Target, a DUF4276 domain-containing protein from Streptosporangiaceae: MIDPITIASIVEGDGEVSALPVLLRRIAETLSVWNVRIPPPRRIPRSKLIAPGGVEDAVLQASYQVTGTGGILLLIDSDDDCPASLGPALLQRAREARGDRGTSVVLAHREFEAWFLAAAASLSGCRGLADPLDPPPDPEGIRGAKEWLSARKTDGTPYKPTVDQAGLVGAFDMEQARKAAPSFDKFWRDVERLLRGGA

Starting antibody Fv: VH: EVQLVESGGGLVQPGGSLRLSCEASEIDFDYYNMNWVRQAPGKGLEWVSIIFFDGDINYADSVKGRFTISRDNSKNTMYLQMNSLRAEDTAVYYCARDIQLFQFDFWGQGTLVTVSS VL: QSVLTQPPSVSAAPGQKVTISCSGSSSGIRFFMASWYQQLPGTAPKLLIYDSGQRPSGIPDRFSGSKSGTSATLGITGLQTGDEADYYCGTIDFPKIQAVFGGGTKLTVL

Predicted complex (target, then binder):
């Protein structure tokens, strides 16, 4: 009867295509937002997004999926060469293309998997990970979070970014991740804003 | 219109092998996860295996170690290699396209595998 | 492995409403990831509902889906004799990243 709240999303990594919708649905459930639509993310390589016109085209295409309230979420990884202004610059470009939609740009510090490292204790024994699984002291400072996870698999398989990422986002303790990963806390707050009607 | 066509079913003895194929008609095959789902005669649906768009793989516990899923995106085709077949593997095998983590929007018509001595 | 429980059968008269429940200890249902399939005799399953409440194109709005906690519900109004079929719910088992289905419900239209 009432149109759902839609979060249309853009990601750069293959694993996030499956994982991000799960994470968004978990947050919606936690916030008791029941009428939600999470279309499959659009995967666009980072270099294409950053290039002139890239984020503008991506946001325009995603905006056609937003049929009511809600908005657009762009999730990319930062790297060592990433200027501090990248997130704000991409957000401004996105708003200039579709200023009438709520839009969020979130940079996962280095890798999406840093959010799992931040909540590693809650993932003990999950998907073949060690039990106990102790978080590193600086989860977002780890170079090679995927390799960190692979090294702690005890079942003879490496970390598989697409299948394991989906499983871990279904299991990890989001409050632990919020406390230990500032980029996840921003992600949470931005998703909450989009779910509450955008802006 | 999306069409999925399975082939390769038949009668096989216990311990034998079969290779199933699923050919898709859509040009965007390489953007989708693909699945095998089976249904024993008179029984319900049982998920068998997934191959993700990027090649990551998972299996039901009942087939792990005996079945191997694969895909050839240049041919819009998914395969299921079934080894060490058992009577309980007797079923119609469907291929199914995956909207998002095990929500199957298109199904083939199935191919029957019968494992009997 | 997660277990999804459906009633084995339901029946109602043409024009009536029926609901089919699907329940279990599955976080997939909790996270709005339930799907419903219709299987007419001798045919492949057909998707009716995804994301617990969304209809694919071509599915009439007399089919509806909802969830409450770990319980999903399929609703069918204005029953027609052509609705006589087996109905399956499905979701993801997050610990294993596997699909799980309910045992199926046979709908009889009397």
């Amino acid at each position: 009867m009432i149109d759902p709240i839609t979060i249309a999303s853009i990601v750069e990594g293959d694993g996030e295509v499956s994982a991000l919708p799960v994470l968004l649905r978990r947050i919606a459930e936690t916030l008791s937002v029941w009428n939600v639509r999470i279309p499959p993310p659009r995967r666009i390589p980072r270099s294409k997004l950053i290039a002139p016109g890239g984020v503008e085209d991506a946001v325009l295409q995603a905006s056609y999926q937003v049929t009511g309230t809600g908005g657009i979420l762009l999730l990319i990884d930062s790297d060592d060469d990433c200027p501090a202004s990248l997130g704000p610059a991409l957000l401004q470009r996105a708003r200039e293309a579709r200023g009438d939609r709520g839009t969020s740009v979130v940079l996962a510090h280095r890798e999406f998997e840093a959010w799992f490292l931040a909540a590693a204790a809650s993932l003990s024994g999950c998907r073949g990970l060690a039990d106990p699984l102790d978080p590193p002291p600086d989860p977002e400072g780890i170079r090679g979070a995927k390799e960190w996870l692979s090294a702690r698999k005890t079942d003879g398989t490496p970390y598989k970014p697409t299948v394991d990422q989906a499983g871990l986002v279904g299991a990890f303790d989001m409050e632990q991740a919020r406390k230990a990963a500032p980029s996840f806390d921003k992600f949470w707050r931005d998703v909450e804003r989009l779910l509450r009607g955008g802006a | 219109e999306v069409q999925l066509v399975e082939s390769g079913g038949g009668l096989v003895q216990p311990g034998g092998s079969l290779r199933l194929s699923c050919e898709a008609s859509e040009i965007d095959f390489d953007y989708y996860n693909m699945n095998w789902v089976r249904q024993a005669p008179g029984k319900g649906l049982e998920w068998v295996s997934i191959i993700f768009f990027d090649g990551d793989i998972n299996y039901a516990d009942s087939v792990k170690g005996r079945f191997t899923i694969s895909r050839d995106n240049s041919k819009n085709t998914m395969y299921l290699q079934m080894n060490s077949l058992r009577a309980e593997d007797t079923a119609v095998y469907y291929c199914a396209r995956d909207i998002q983590l095990f929500q199957f929007d298109f199904w083939g018509q199935g191919t029957l595998v019968t494992v009997s001595s | 492995q997660s277990v999804l429980t459906q009633p084995p059968s339901v029946s109602a008269a043409p024009g009536q409403k029926v609901t089919i429940s699907c329940s279990g200890s599955s976080s997939g249902i909790r996270f709005f990831m339930a799907s419903w399939y219709q299987q007419l005799p001798g045919t492949a399953p057909k998707l009716l509902i995804y994301d617990s409440g969304q209809r694919p194109s071509g599915i009439p709005d007399r089919f509806s889906g909802s969830k409450s906690g770990t319980s999903a519900t399929l609703g069918i109004t204005g029953l027609q004799t052509g609705d006589e079929a087996d109905y399956y719910c499905g979701t993801i088992d997050f610990p294993k990243i596997q699909a799980v289905f309910g045992g199926g419900t046979k709908l009889t239209v009397l």

The site is mostly helical. One part runs from Asp14 to Glu29, another from Thr162 to Ala171, and loops carrying Trp34, Arg37, Pro40 and Arg127 flank them. Target residues have no prefix, while antibody residues are marked H: (heavy) or L: (light) and numbered sequentially along each chain. All structures and binding changes here come from computer prediction, not from the lab. Each candidate is compared with the parent, the best design so far.

The first candidate combines H:p.Ile99Leu and H:p.Gln100Leu in CDR-H3 with L:p.Ile97Met in CDR-L3. It is predicted to stabilize the complex and becomes the parent. Position H:99 loses a marginal contact with Pro40, and H:Leu100 stays against Pro21 but gives up the glutamine's hydrogen bond to Arg25. L:Met97 meets the same residues as the isoleucine: Arg127, Val163, Ala166 and Gly167. A better nonpolar fit is possible, but the contacts do not explain the gain.

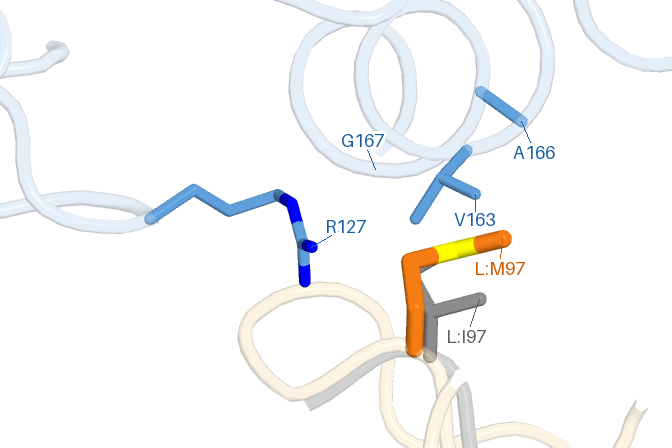
L:p.Ile97Met beside Arg127, Val163, Ala166 and Gly167, with the old side chain gray, the new one orange and target residues blue. Each close-up shows one of several predicted models, with close polar atoms joined by dashes; only those that persist from model to model count as bonds in the text.

With H:p.Phe52Trp in CDR-H2, L:p.Phe31Trp in CDR-L1 and L:p.Met97Ile, the model finds binding far less likely. H:Trp52 still covers Thr162 and Val163, but L:Trp31 loses the phenylalanine's hold on Arg26 and Gly170, and L:Ile97 retains only Arg127. Since isoleucine reached further in the starting design, the bulkier rings may be displacing the interface. The parent stays.

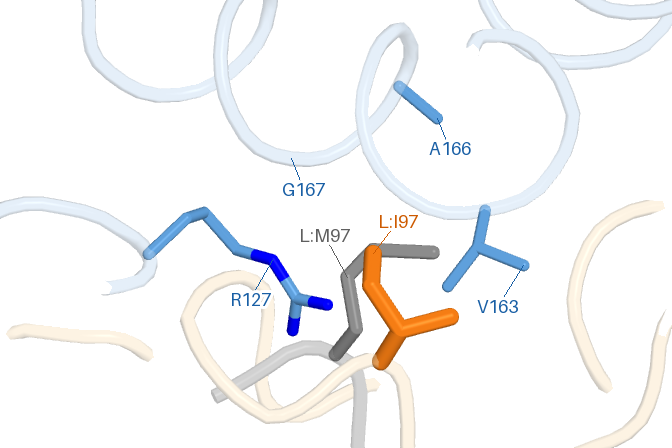
L:p.Met97Ile with Arg127, Val163, Ala166 and Gly167.

The CDR-L1 pair L:p.Arg30Ser and L:p.Phe32Gln leaves predicted binding essentially unchanged and is not kept. Serine loses the arginine's contact with Glu29. Glutamine lies against Arg26 and Glu29, where the phenylalanine met Arg25, Glu29 and Trp34. This edge of the site appears to tolerate smaller, polar side chains.

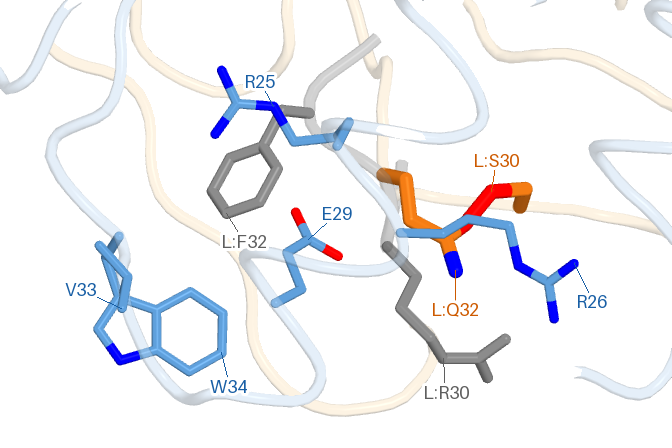
L:p.Phe32Gln and L:p.Arg30Ser near Arg25, Arg26, Glu29, Val33 and Trp34.

A candidate carrying H:p.Asp54Ser in CDR-H2, L:p.Ser27Gln in CDR-L1 and L:p.Asp51Leu in CDR-L2 is strongly disfavored by the calculation. H:Ser54 preserves the hydrogen bond to Thr162 and removes a negative charge near Asp14, while position L:27 loses only a faint contact with Gly170. The likeliest cost is at L:51, where a salt bridge to Arg25 gives way to a backbone hydrogen bond, since leucine cannot balance the arginine's charge. All three are discarded.

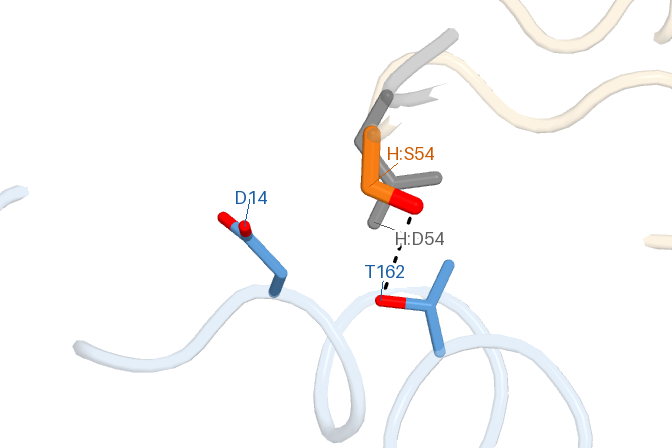
H:p.Asp54Ser beside Asp14 and Thr162.

On its own, L:p.Gln54Met in CDR-L2 has a neutral predicted effect. Methionine rests against Arg37, which the glutamine only brushes. Arginine's hydrocarbon stem can suit a nonpolar partner, but the added contact is not enough to replace the parent.

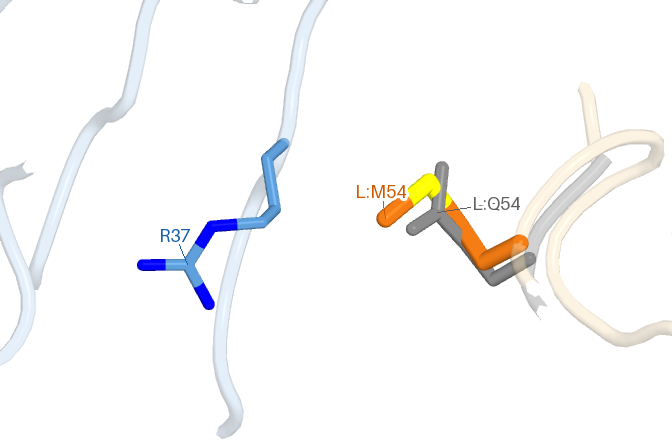
L:p.Gln54Met beside Arg37.

Together, H:p.Ile57Val in CDR-H2 and H:p.Leu101Ser in CDR-H3 are predicted to destabilize the complex severely and are dropped. The model cannot place this antibody reliably, so its contacts are unknown. In the parent, H:Ile57 has no lasting contact, whereas H:Leu101 bridges Ser18 and Ala166. Shrinking the leucine to a polar serine plausibly leaves a gap between the two parts of the site.

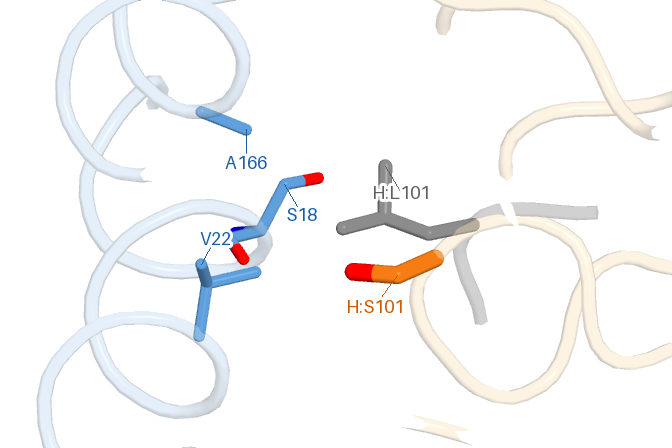
H:p.Leu101Ser with Ser18, Val22 and Ala166.

The single mutation H:p.Asp54Asn is superior by the score and is carried forward. The aspartate hydrogen-bonds to Thr162 but sits close to the similarly charged Asp14. Asparagine has almost the same shape and keeps that bond without the charge, so relief of repulsion is the likely explanation.

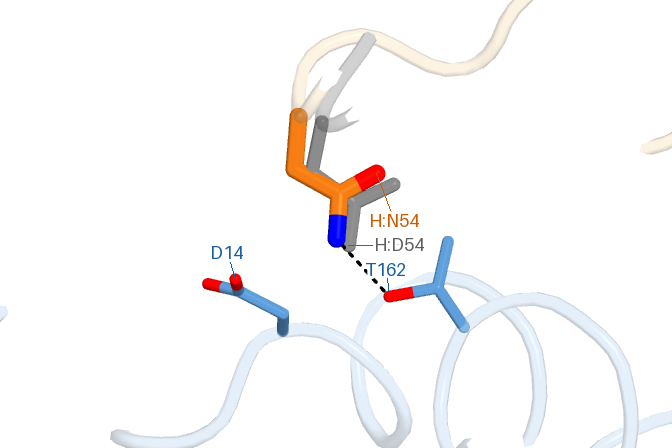
H:p.Asp54Asn beside Asp14 and Thr162.

When L:p.Ser27Ala accompanies L:p.Gln54Met, the predicted effect is positive, and both enter the parent. Alanine gives up the serine's faint contact with Gly170, and methionine again settles on Arg37. Elsewhere, H:Asn54 gains a hydrogen bond to Asp14, H:Phe53 reaches Val17 and H:Leu100 reaches Pro40, although H:Leu101 leaves Ala166. Because the methionine alone was neutral in the previous parent, the benefit may come from the alanine or from the combination in this new background.

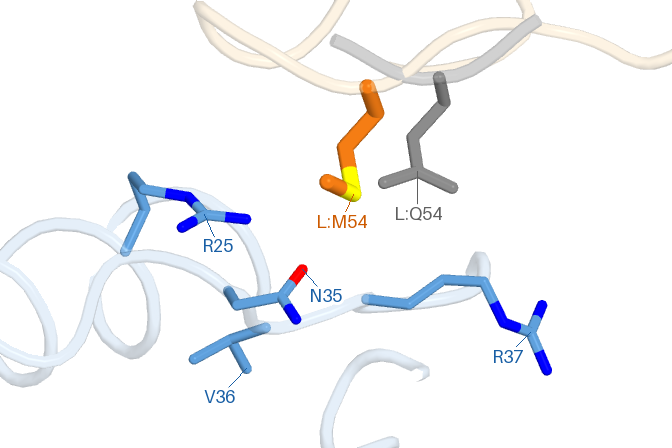
L:p.Gln54Met with Arg25, Asn35, Val36 and Arg37.

The calculation is about indifferent to L:p.Gly53Val in CDR-L2. Valine touches Trp34, where glycine had no steady partner, but L:Arg30 leaves Ala171 and L:Phe31 trades Val22 for Gly170. The gains and losses may cancel, and the glycine stays.

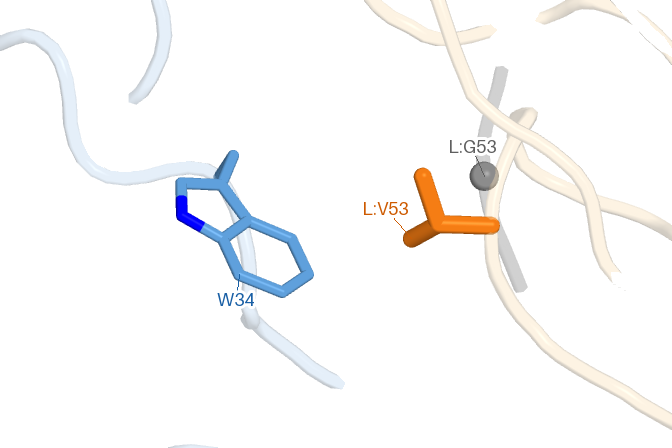
L:p.Gly53Val beside Trp34.

Pairing H:p.Leu100Gln with L:p.Met97Leu gives a candidate that is inferior by the score and is set aside. H:Gln100 keeps Pro21 and Pro40 and adds hydrogen bonds to Arg25 and the Ile38 backbone. L:Leu97, however, holds only Val163, losing Arg127, Ala166 and Gly167. The branched leucine may fit less well than flexible methionine, and the new hydrogen bonds may bring little, since their partners must first shed water.

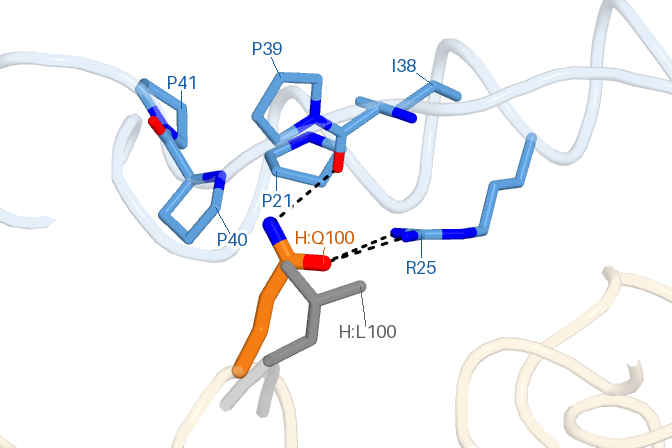
H:p.Leu100Gln among Pro21, Arg25, Ile38, Pro39, Pro40 and Pro41.

L:p.Met97Ala alone makes binding much less likely, by the model. Alanine only grazes Arg127 and Val163 and no longer reaches Ala166 or Gly167. With no other mutation involved, the result points to a need for a long side chain spanning the target's loop and helix. Methionine is retained.

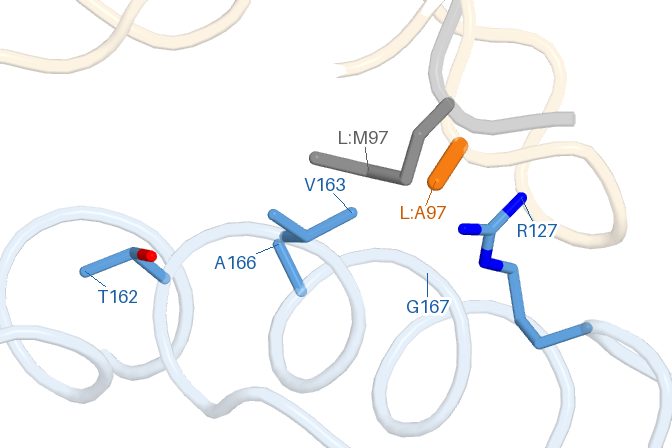
L:p.Met97Ala with Arg127, Thr162, Val163, Ala166 and Gly167.

For H:p.Asn33Asp in CDR-H1, the predicted effect is negative, so the parent stands. The asparagine only skims Ser18, and the aspartate makes no lasting contact. Elsewhere, H:Phe53 loses Val17 and H:Leu100 loses Pro40. So small a direct change explains little, though the new charge may disturb the neighboring loops.

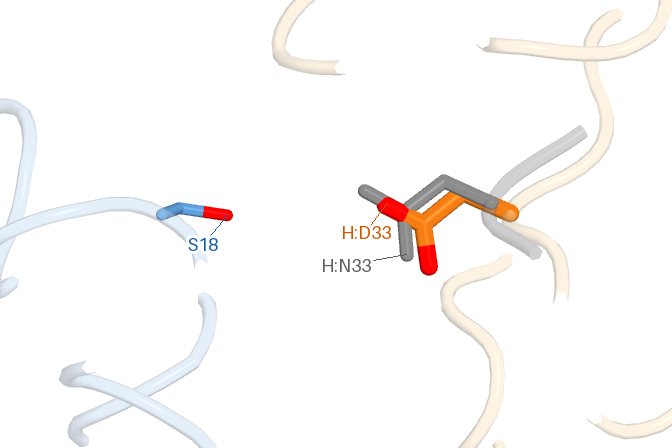
H:p.Asn33Asp near Ser18.

The next candidate brings L:p.Gly28Lys and L:p.Ile29Pro in CDR-L1 together with L:p.Pro95Asp in CDR-L3. The calculation favors it, and it becomes the parent. L:Lys28 and L:Pro29 make only light new contacts, with Ser124 and Ala171 respectively, while L:Asp95 keeps the proline's backbone hydrogen bond to Arg127. Nearby, L:Phe31 gains packing and a backbone-to-backbone hydrogen bond with Gly170. A reshaped CDR-L1 may be responsible, or a negative charge near Arg127, but no mutation is isolated.

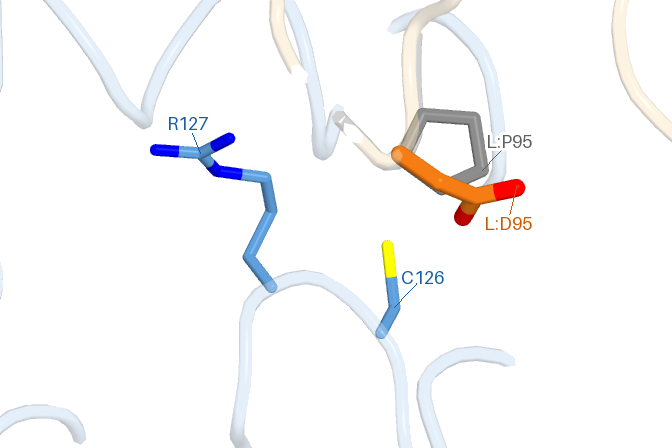
L:p.Pro95Asp beside Cys126 and Arg127.

A large destabilization is predicted for H:p.Phe52Pro, L:p.Asp51Glu and L:p.Asp95Met together. L:Glu51 preserves the salt bridge to Arg25, and L:Met95 keeps the backbone bond to Arg127 while adding contact with Cys126. H:Pro52, in contrast, abandons Thr162 and Val163, and its neighbors H:Phe53 and H:Asn54 lose contacts too. Removing the ring and constraining the backbone probably disrupts CDR-H2. None is kept.

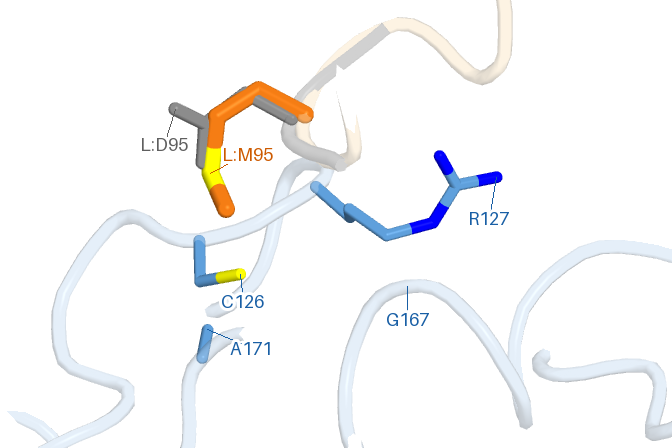
L:p.Asp95Met with Cys126, Arg127, Gly167 and Ala171.

The combination of H:p.Asp56Val in CDR-H2, H:p.Leu101Thr and L:p.Asp51Lys is far inferior by the score and is rejected. No reliable binding arrangement emerges, so the explanation rests on the parent's contacts. Valine cannot make the aspartate's side-chain hydrogen bond to Thr162, threonine offers Ser18 less nonpolar surface than leucine, and lysine puts a positive charge opposite Arg25. Any of these could contribute.

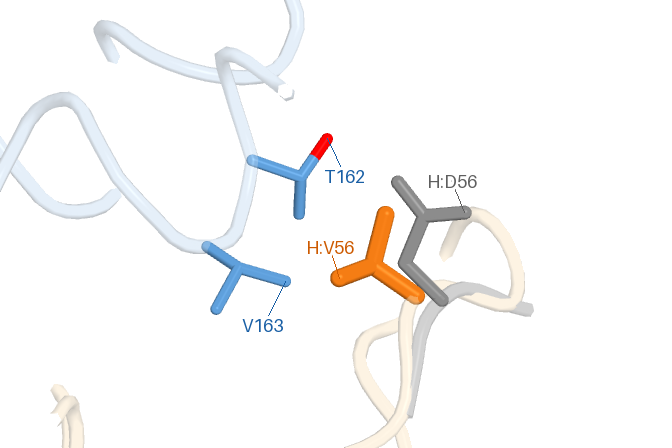
H:p.Asp56Val near Thr162 and Val163, with the variant laid onto the parent's pose.

Predicted binding holds about level with L:p.Ser52Ile and L:p.Arg55Asn, both in CDR-L2. Isoleucine lies against Arg25, where serine only brushed Glu29, and asparagine loses a slight contact with Met1. These peripheral exchanges seem to matter little, and the parent is unchanged.

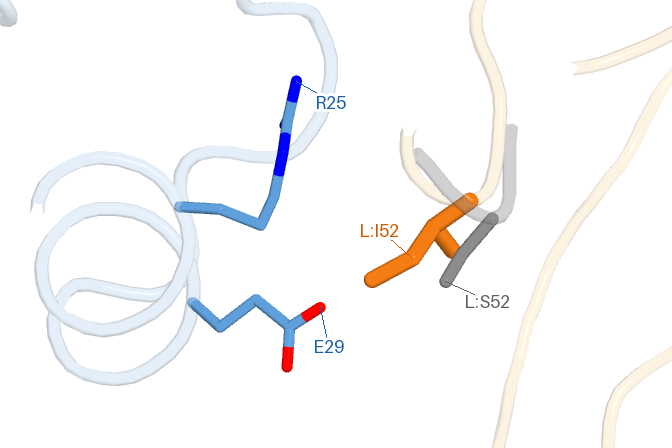
L:p.Ser52Ile with Arg25 and Glu29.

H:p.Asn33Ala, H:p.Leu100Phe and the framework mutation L:p.Tyr50Phe together have a strongly negative predicted effect and are not adopted. H:Phe100 covers the same Pro21 and Pro40 as leucine, while H:Ala33 and L:Phe50 lose marginal contacts with Ser18 and Arg37 respectively. Elsewhere, the heavy chain gains contacts as the light chain loses packing on Glu29, Arg25 and Pro4. The larger ring may tilt the antibody, or the lost polar groups may have supported its loops.

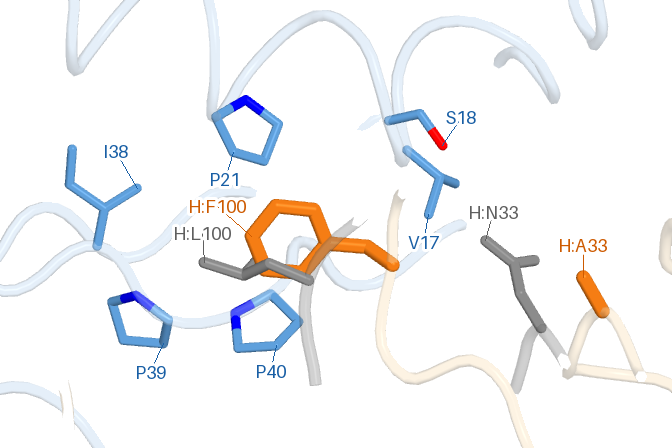
H:p.Leu100Phe and H:p.Asn33Ala near Val17, Ser18, Pro21, Ile38, Pro39 and Pro40.

The best design overall carries H:p.Asp54Asn, H:p.Ile99Leu, H:p.Gln100Leu, L:p.Ser27Ala, L:p.Gly28Lys, L:p.Ile29Pro, L:p.Gln54Met, L:p.Pro95Asp and L:p.Ile97Met. Its interface is modelled confidently, and it is predicted to be far more likely to bind than the starting antibody.

Final sequence: VH: EVQLVESGGGLVQPGGSLRLSCEASEIDFDYYNMNWVRQAPGKGLEWVSIIFFNGDINYADSVKGRFTISRDNSKNTMYLQMNSLRAEDTAVYYCARDLLLFQFDFWGQGTLVTVSS VL: QSVLTQPPSVSAAPGQKVTISCSGSSAKPRFFMASWYQQLPGTAPKLLIYDSGMRPSGIPDRFSGSKSGTSATLGITGLQTGDEADYYCGTIDFDKMQAVFGGGTKLTVL

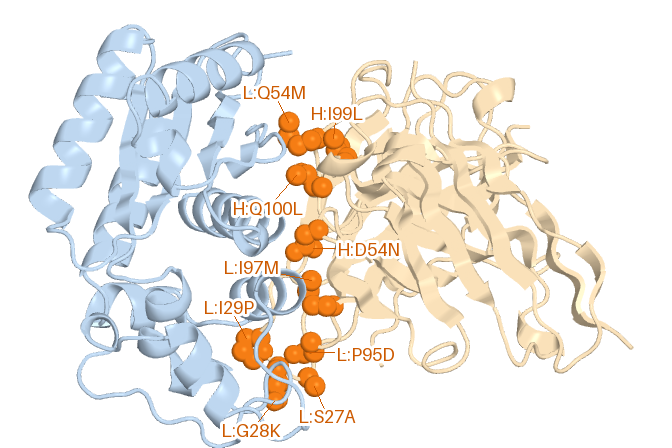
The final complex, with the target pale blue, the antibody pale orange and side chains that differ from the start as orange spheres.

Against this target, the predictions most clearly favor a long, flexible, nonpolar side chain at L:97, where methionine spans Arg127, Val163, Ala166 and Gly167, and a neutral amide at H:54, where asparagine hydrogen-bonds to both Asp14 and Thr162. They also favor asparagine over aspartate at H:33. Each of these preferences rests on a single mutation.

Combined mutations suggest, less firmly, keeping an acidic residue at L:51 opposite Arg25, phenylalanine at H:52 against Thr162 and Val163, and phenylalanine at L:31 between the Val22 helix and Gly170. Leucine appears to suit H:100, over Pro21 and Pro40, and H:101, by Ser18. The final model also uses H:Phe53 on Val17, L:Phe94 between Val22 and Gly170, and a salt bridge from L:Lys67 to Glu29, though these positions were never varied.

The changes the predictions argue against are a negative charge beside Asp14, loss or reversal of the charge facing Arg25, small side chains at L:97 or H:101, and possibly bulkier rings at the central contacts. Extra contacts at the rim, with Trp34 or Arg37, bring little predicted benefit on their own.